Mutating a minibinder against a DUF35 domain-containing protein

The target is a DUF35 domain-containing protein from Gammaproteobacteria.

Target sequence: MTELTTNLQWNLHCDFSQPQGELYSQFMSALKDKVFLGTKIGEKSYFPVKQFCSTTYQEPEKVLESDGVGVVESFTIYNKKPSRVAFPGADLTVEAPYIVAAISVHNSSQSFFHFLSGVDIDNPLALLKSIKAGLEVRPVWAENRQGNILDILYFEPVSS

Starting binder, the first reference: ERRIRARLEKYDDGTVVVIFYDENDDPLSIYVTRLPDPDGEITEEERRRILENALYMLLVFGYN

Predicted structure:
């Protein structure tokens, strides 16, 4: 058992959450059209878009398009009622319990975090079994899209 | 500074679970992921990345 001690000063670098300036604006705008943009940098593809590889300093060679279908790599179940959930570019409050999943959009070398629904949140063993089998998920798009991350309401299993 | 108590468990099939607890020892959130090599030991780097990702998920998507 590992016990973590952490302070409020947090310097975590996470590949999925790095803002991309102009490319990030393009990504958000494309959501209005149900298009999930990515970028190719060197031999790797990234969904959502990535401005450059911080290791090699390479910039994107081209913009890629996807329907956002992918697989769940990891998830978190939140058991307490939050005051708010902060997504990049959005501000909303959700009711616990809820699930946020790390989703690898097909061909992506990074994860995208978003709500996961269409699963039995009261049966996490069944969810874990599905994820071990390669649970494929698709975005559920808002009817009225405004060019922000909530244009995707949540991801759900493709077989649902 | 605030202490956040967590428990990390690795299972034989490569599943890793990180449970964060509130001040009453109730689970706040349960992070679940998989190691690329289910039979391998968790390297120090993998452990750090898993814990950092779990903490990020708690701080960004959980309680304020």
């Amino acid at each position: 058992m590992t016990e973590l001690t952490t302070n409020l000063q947090w310097n975590l670098h996470c590949d999925f959450s790095q803002p991309q300036g102009e490319l990030y604006s393009q990504f958000m705008s494309a959501l209005k059209d149900k298009v999930f943009l990515g970028t190719k940098i060197g031999e790797k593809s990234y969904f959502p878009v990535k401005q450059f590889c911080s290791t090699t300093y390479q910039e994107p060679e081209k913009v890629l398009e996807s329907d956002g279908v992918g697989v769940v790599e990891s998830f978190t179940i939140y058991n307490k009622k939050p005051s708010r959930v902060a997504f990049p570019g959005a501000d909303l409050t959700v009711e616990a319990p809820y699930i946020v999943a790390a989703i690898s959009v097909h061909n992506s070398s990074q994860s995208f975090f978003h709500f996961l629904s269409g699963v039995d949140i009261d049966n996490p063993l069944a969810l874990l079994k599905s994820i071990k089998a390669g649970l494929e998920v698709r975005p559920v798009w808002a009817e009225n899209r405004q060019g922000n991350i909530l244009d995707i309401l949540y991801f759900e299993p493709v077989s649902s | 500074e605030r202490r956040i108590r967590a428990r990390l468990e690795k299972y034989d099939d490569g599943t890793v679970v990180v449970i964060f607890y509130d001040e009453n020892d109730d689970p706040l959130s349960i992070y679940v992921t998989r190691l690329p090599d289910p039979d391998g030991e968790i390297t120090e780097e993998e452990r750090r990345r898993i814990l950092e990702n779990a903490l990020y998920m708690l701080l960004v998507f959980g309680y304020n």

All structures and outcomes here are computed predictions, not measurements.

Problem: What does Pro27Asp + Ser29Ile do in the binder's third strand and the loop before it?

Solution: The mutant is expected to be a weaker binder. Ser29 rests against target Tyr78, and Pro27 grazes target Asn79 and Lys80. The mutant cannot be placed reliably, so crowding by the branched isoleucine is only a guess.

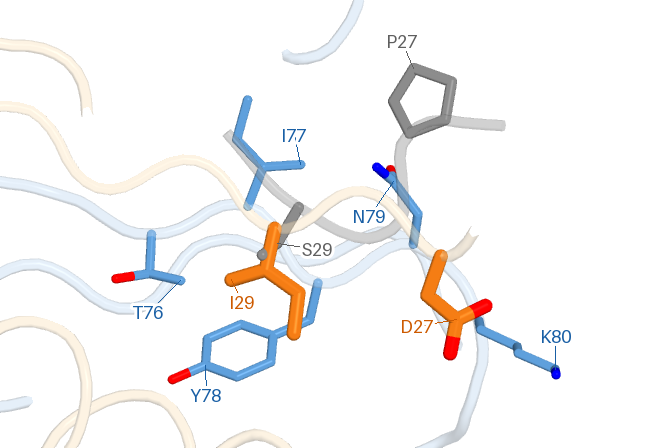
Pro27Asp + Ser29Ile near target Tyr78, Asn79 and Lys80, with old side chains gray, new ones orange and target residues blue. In every panel, a dashed line is a polar contact in that particular model; a bond that most other predictions lack is treated as absent in the text.

Problem: How does Ala6Glu + Tyr63Trp, in the first strand and the tail, fare?

Solution: It is predicted to be tolerated, without gain. Glu6 finds no lasting partner, and Trp63, like the tyrosine, only brushes target Ser83. The binder shifts, but the reference stays.

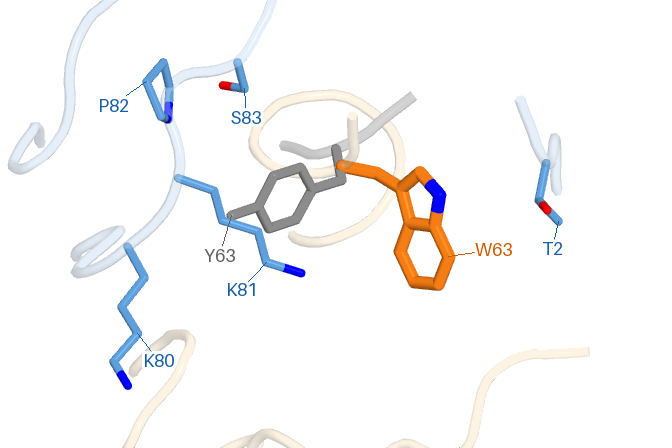
Tyr63Trp near target Pro82 and Ser83.

Problem: What about Leu8Met + Pro27Glu + Ile30Thr, spanning the first and third strands?

Solution: This mutant is predicted to bind more tightly and becomes the reference. Leu8 only skims the target's N-terminus, whereas the flexible Met8 packs against target Leu4 and pairs with its backbone. Thr30 keeps the backbone hydrogen bond to target Ile77, and Glu27 stays peripheral. Better strand pairing may explain the gain, though no mutation is tested alone.

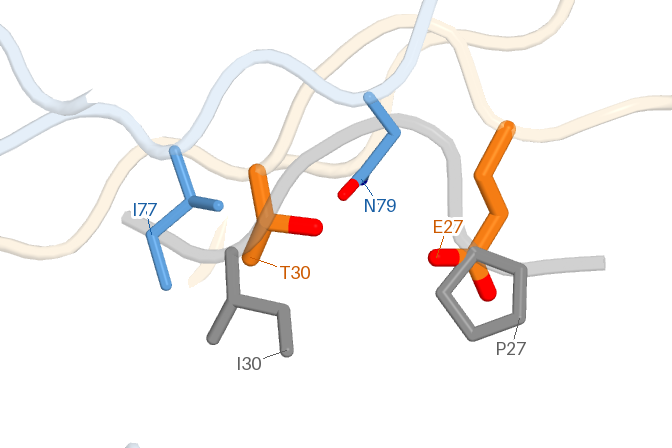
Pro27Glu + Ile30Thr beside target Ile77 and Asn79.

Problem: What happens with Phe61Gly + Tyr63Pro in the tail?

Solution: The pair is predicted to be advantageous and is kept. Gly61 gives up the ring's packing on target Tyr78, Phe87, Val100 and Phe113 but retains the backbone hydrogen bond to target Tyr98. The binder shifts, and Pro63 nestles against target Phe87, His114, Phe115 and Ile149, where Tyr63 has no steady contact. Glycine may give the tail the room and flexibility to set proline on this largely hydrophobic patch.

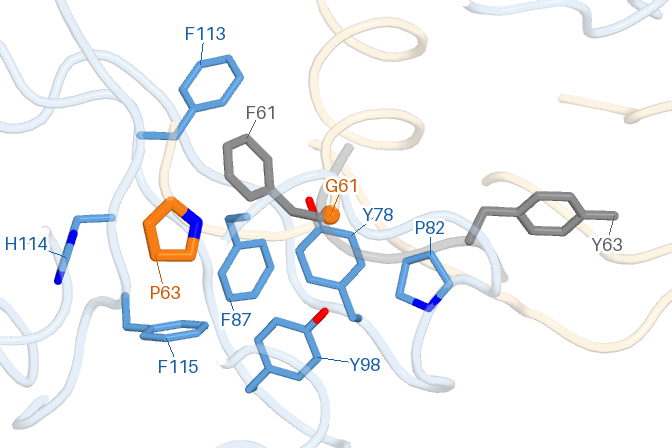
Phe61Gly + Tyr63Pro among target Tyr78, Phe87, Phe113 and Phe115.

Problem: How does Tyr31Gln + Gly62Leu, in the third strand and tail, compare?

Solution: It is predicted to bind far more weakly. In the reference, Tyr31 lies against target Ser74, and Gly62 sits close to target Val100, Phe113 and Phe115. No dependable arrangement emerges for the mutant; the lost ring or a crowded tail could be responsible.

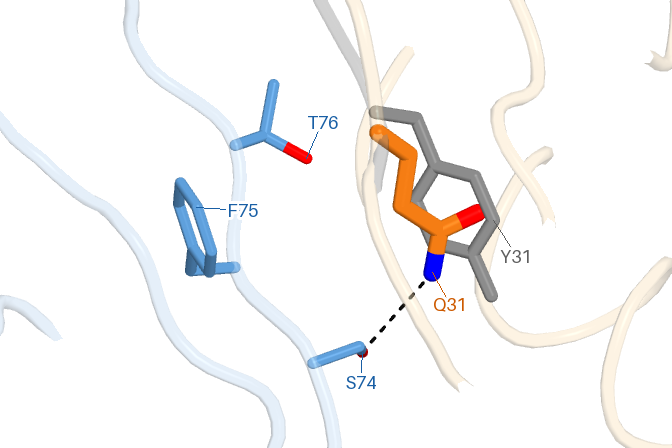
Tyr31Gln near target Ser74, Phe75 and Thr76.

Problem: What does Ile4Thr + Val32Thr do in the first and third strands?

Solution: It is predicted to be severely damaging. Thr4 loses isoleucine's packing on target Leu12. Thr32 still pairs with target Phe75 but loses target Leu128, and binder Met57 loses several contacts too. Threonine resembles valine in shape, but its hydroxyl probably suits these greasy neighbors poorly.

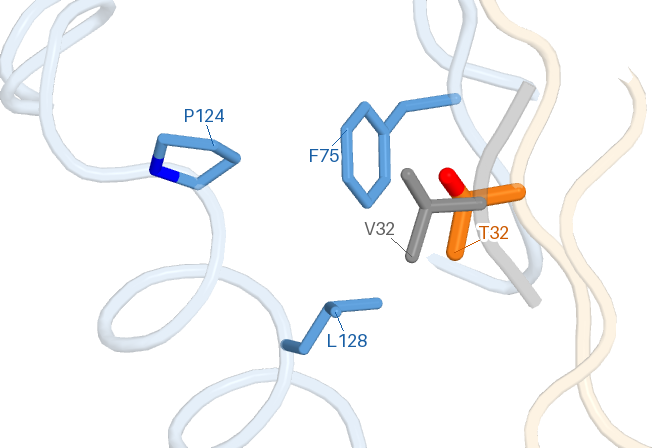
Val32Thr beside target Phe75 and Leu128.

Problem: What is the effect of Arg2Glu + Ile4Phe in the first strand?

Solution: Predicted binding is about the same, and the reference stands. Glu2 meets the oppositely charged target Arg84, while Phe4 leaves target Leu12 and makes only glancing contacts. Gain and loss may cancel.

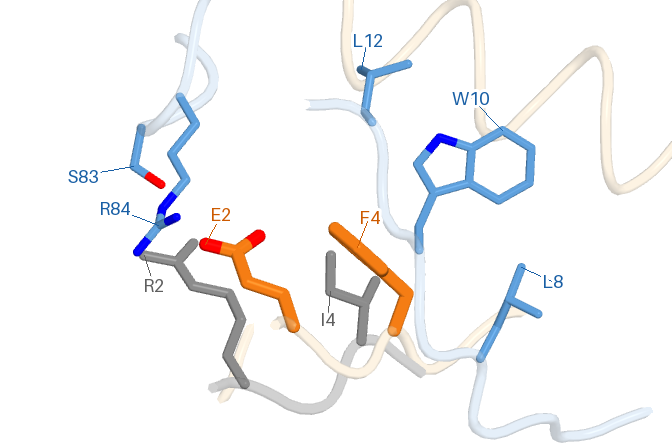
Arg2Glu + Ile4Phe near target Leu8, Leu12 and Arg84.

Problem: How does Asp26Glu + Val60Gln, in a loop and at the helix's end, fare?

Solution: The mutant is expected to be a stronger binder and takes over as reference. The longer Glu26 keeps the salt bridge to target Lys80 and adds packing against it. Gln60 stays on target Phe113 but loses valine's backbone hydrogen bond to target Ala86. As the binder shifts, its Arg5 forms a salt bridge with target Glu3, so the benefit may be partly indirect.

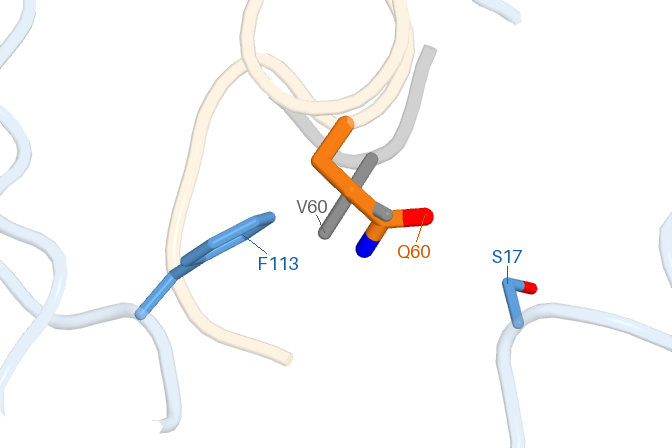
Val60Gln near target Ser17 and Phe113.

Problem: What does Asn53Arg + Tyr56Leu do on the helix?

Solution: Tighter binding is predicted, and both mutations are carried forward. Asn53 has no steady partner, but Arg53 hydrogen-bonds to target Ser111 and lies against target Phe113, which Leu56 touches just as tyrosine does. Arginine's long reach is a plausible contributor.

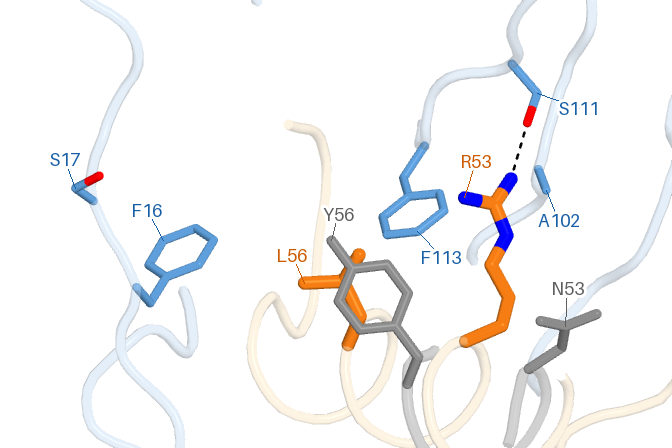
Asn53Arg + Tyr56Leu near target Ser111 and Phe113.

Problem: What follows from Gly61Phe + Asn64Tyr in the tail?

Solution: This is expected to be a much weaker binder. Phe61 packs widely among the target's aromatic residues again, but Tyr64 merely brushes target Ser83. Asn64 holds the backbone of target Phe113 through both its own backbone and its amide, and the added packing apparently cannot replace those hydrogen bonds.

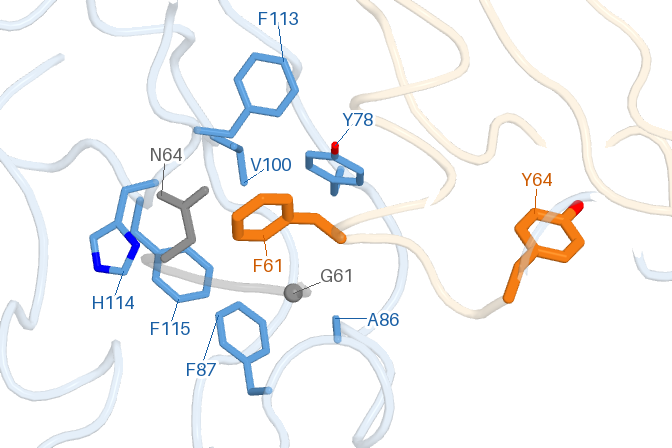
Gly61Phe + Asn64Tyr near target Tyr78, Phe87 and Phe113.

Problem: What about Arg3Glu + Leu51Met, in the first strand and helix?

Solution: The pair is predicted to be neutral and is not kept. Neither position grips the target in this reference, and both new side chains only skim its N-terminal strand.

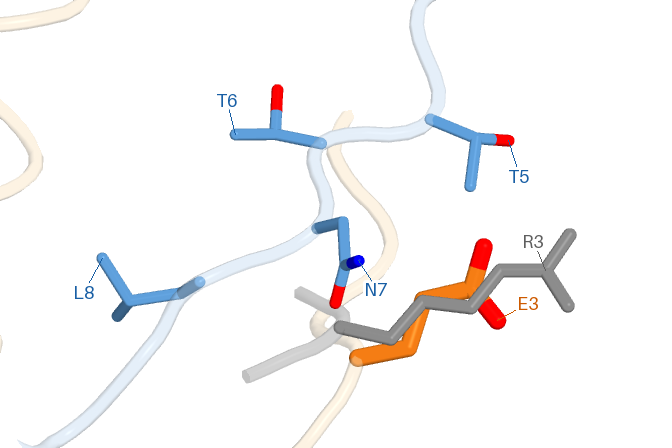
Arg3Glu near target Thr5 to Leu8, with the old binder laid onto the new pose.

Problem: How does Glu9Arg + Leu58Met, also in the first strand and helix, compare?

Solution: Predicted binding hardly changes, so the reference remains. Arg9 trades contact with target Met1 for a salt bridge to target Glu3, perhaps worth little because binder Arg5 can already supply one. Met58, like leucine, just grazes target Tyr78 and Pro82.

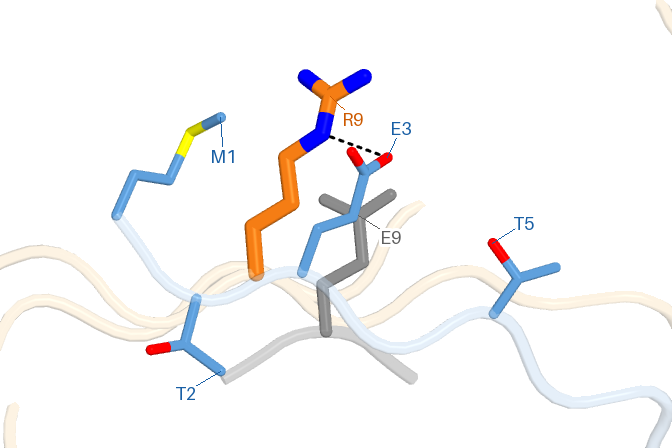
Glu9Arg near target Met1 and Glu3.

Problem: What does Ser29Ala + Arg34Gln do in the third strand?

Solution: It is predicted to bind more tightly and becomes the reference. Ala29 keeps a small side chain against target Tyr78. Gln34 hydrogen-bonds to target Lys132, probably a better match than arginine's like charge. Binder Arg2 also gains backbone pairing with target Leu8.

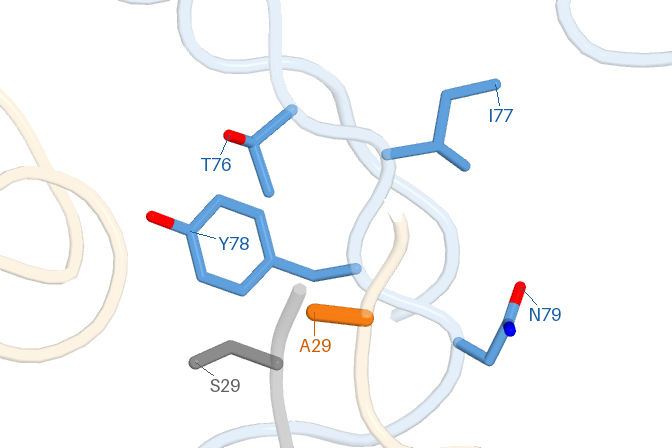
Ser29Ala beside target Tyr78.

Problem: What happens with Ile4Glu + Arg5Lys in the first strand?

Solution: The mutations are predicted to be tolerated but bring no advantage and are dropped. Glu4 moves from target Thr6 and Leu8 to Trp10, and Lys5 loses the salt bridge to target Glu3. New helix contacts with target Trp10 and Leu12 may compensate.

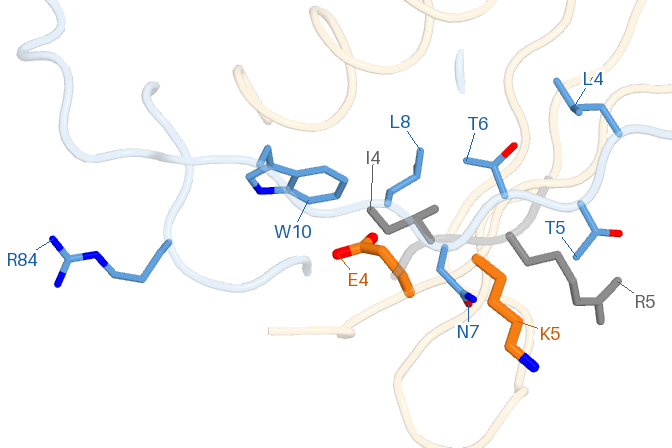
Ile4Glu + Arg5Lys near target Thr6, Leu8 and Trp10.

Problem: How does Ala6Ile + Gly61Met, in the first strand and tail, fare?

Solution: Far weaker binding is predicted. The binder shifts, Ile6 loses the backbone pairing with target Leu4, and Met61 touches target Phe87 but loses the hydrogen bond to target Tyr98. Added bulk at either site may be the cause.

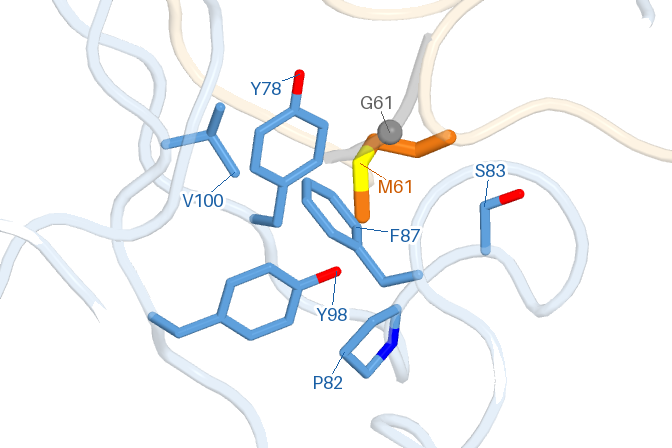
Gly61Met near target Phe87 and Tyr98, with the old binder laid onto the new pose.

Problem: What is the effect of Met8Leu + Gly62Trp, in the first strand and tail?

Solution: It is predicted to be heavily damaging. Position 8 now pairs with target Thr6 instead of Thr2, a change of strand register. Trp62 lies by target Pro82 and Arg84, away from the Phe113 patch that glycine borders, suggesting that it does not fit there.

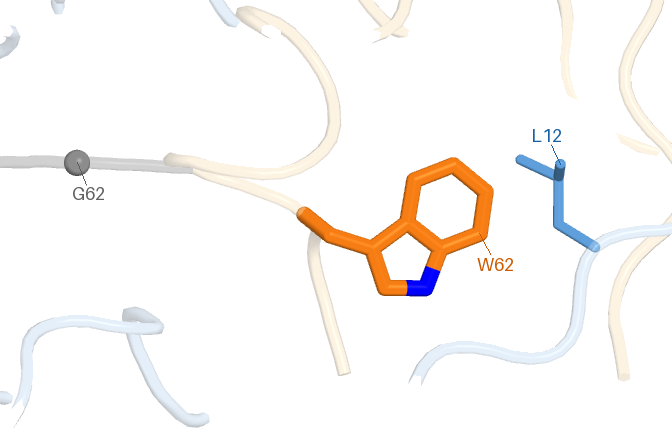
Gly62Trp with target Leu12, the old binder laid onto the new pose.

The best design is the reference reached with Ser29Ala + Arg34Gln. It is predicted to bind far more tightly than the start, with a confidently modelled interface.

Final binder: ERRIRARMEKYDDGTVVVIFYDENDEELATYVTQLPDPDGEITEEERRRILERALLMLLQGGPN

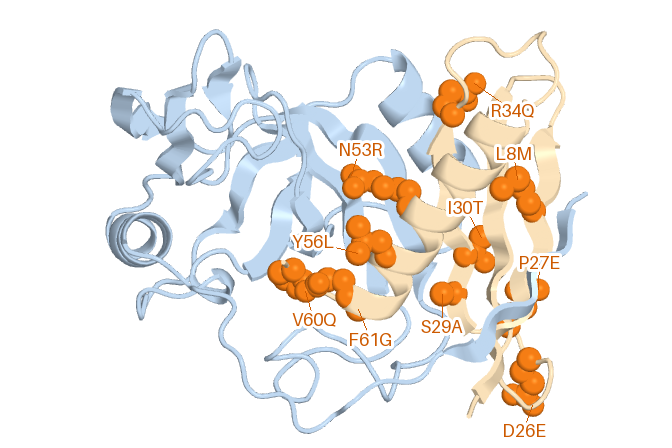
The final complex, with the target pale blue, the binder pale orange and side chains that differ from the start as orange spheres.

The predictions favor a binder that pairs backbones along two stretches: its first strand with target Thr2 to Leu8, and residues 28 to 32 with target Phe75 to Lys80. The first strand accepts varied side chains at positions 2 to 5. The third appears to prefer a small residue at 29, tyrosine at 31, hydrophobic valine at 32 and a neutral hydrogen-bonding residue at 34, facing target Lys132. Acidic residues at 22 and 26 complement target Lys80.

On the helix, the favored design covers the surface around target Phe113 with Arg53, Leu56, Met57 and Gln60. Its tail uses glycines at 61 and 62, Pro63 on the aromatic patch and Asn64 against the target's backbone. The predictions argue against bulk at 61 or 62 in this tail, loss of the Asn64 amide and a polar residue at 32, although each was tested only alongside another mutation.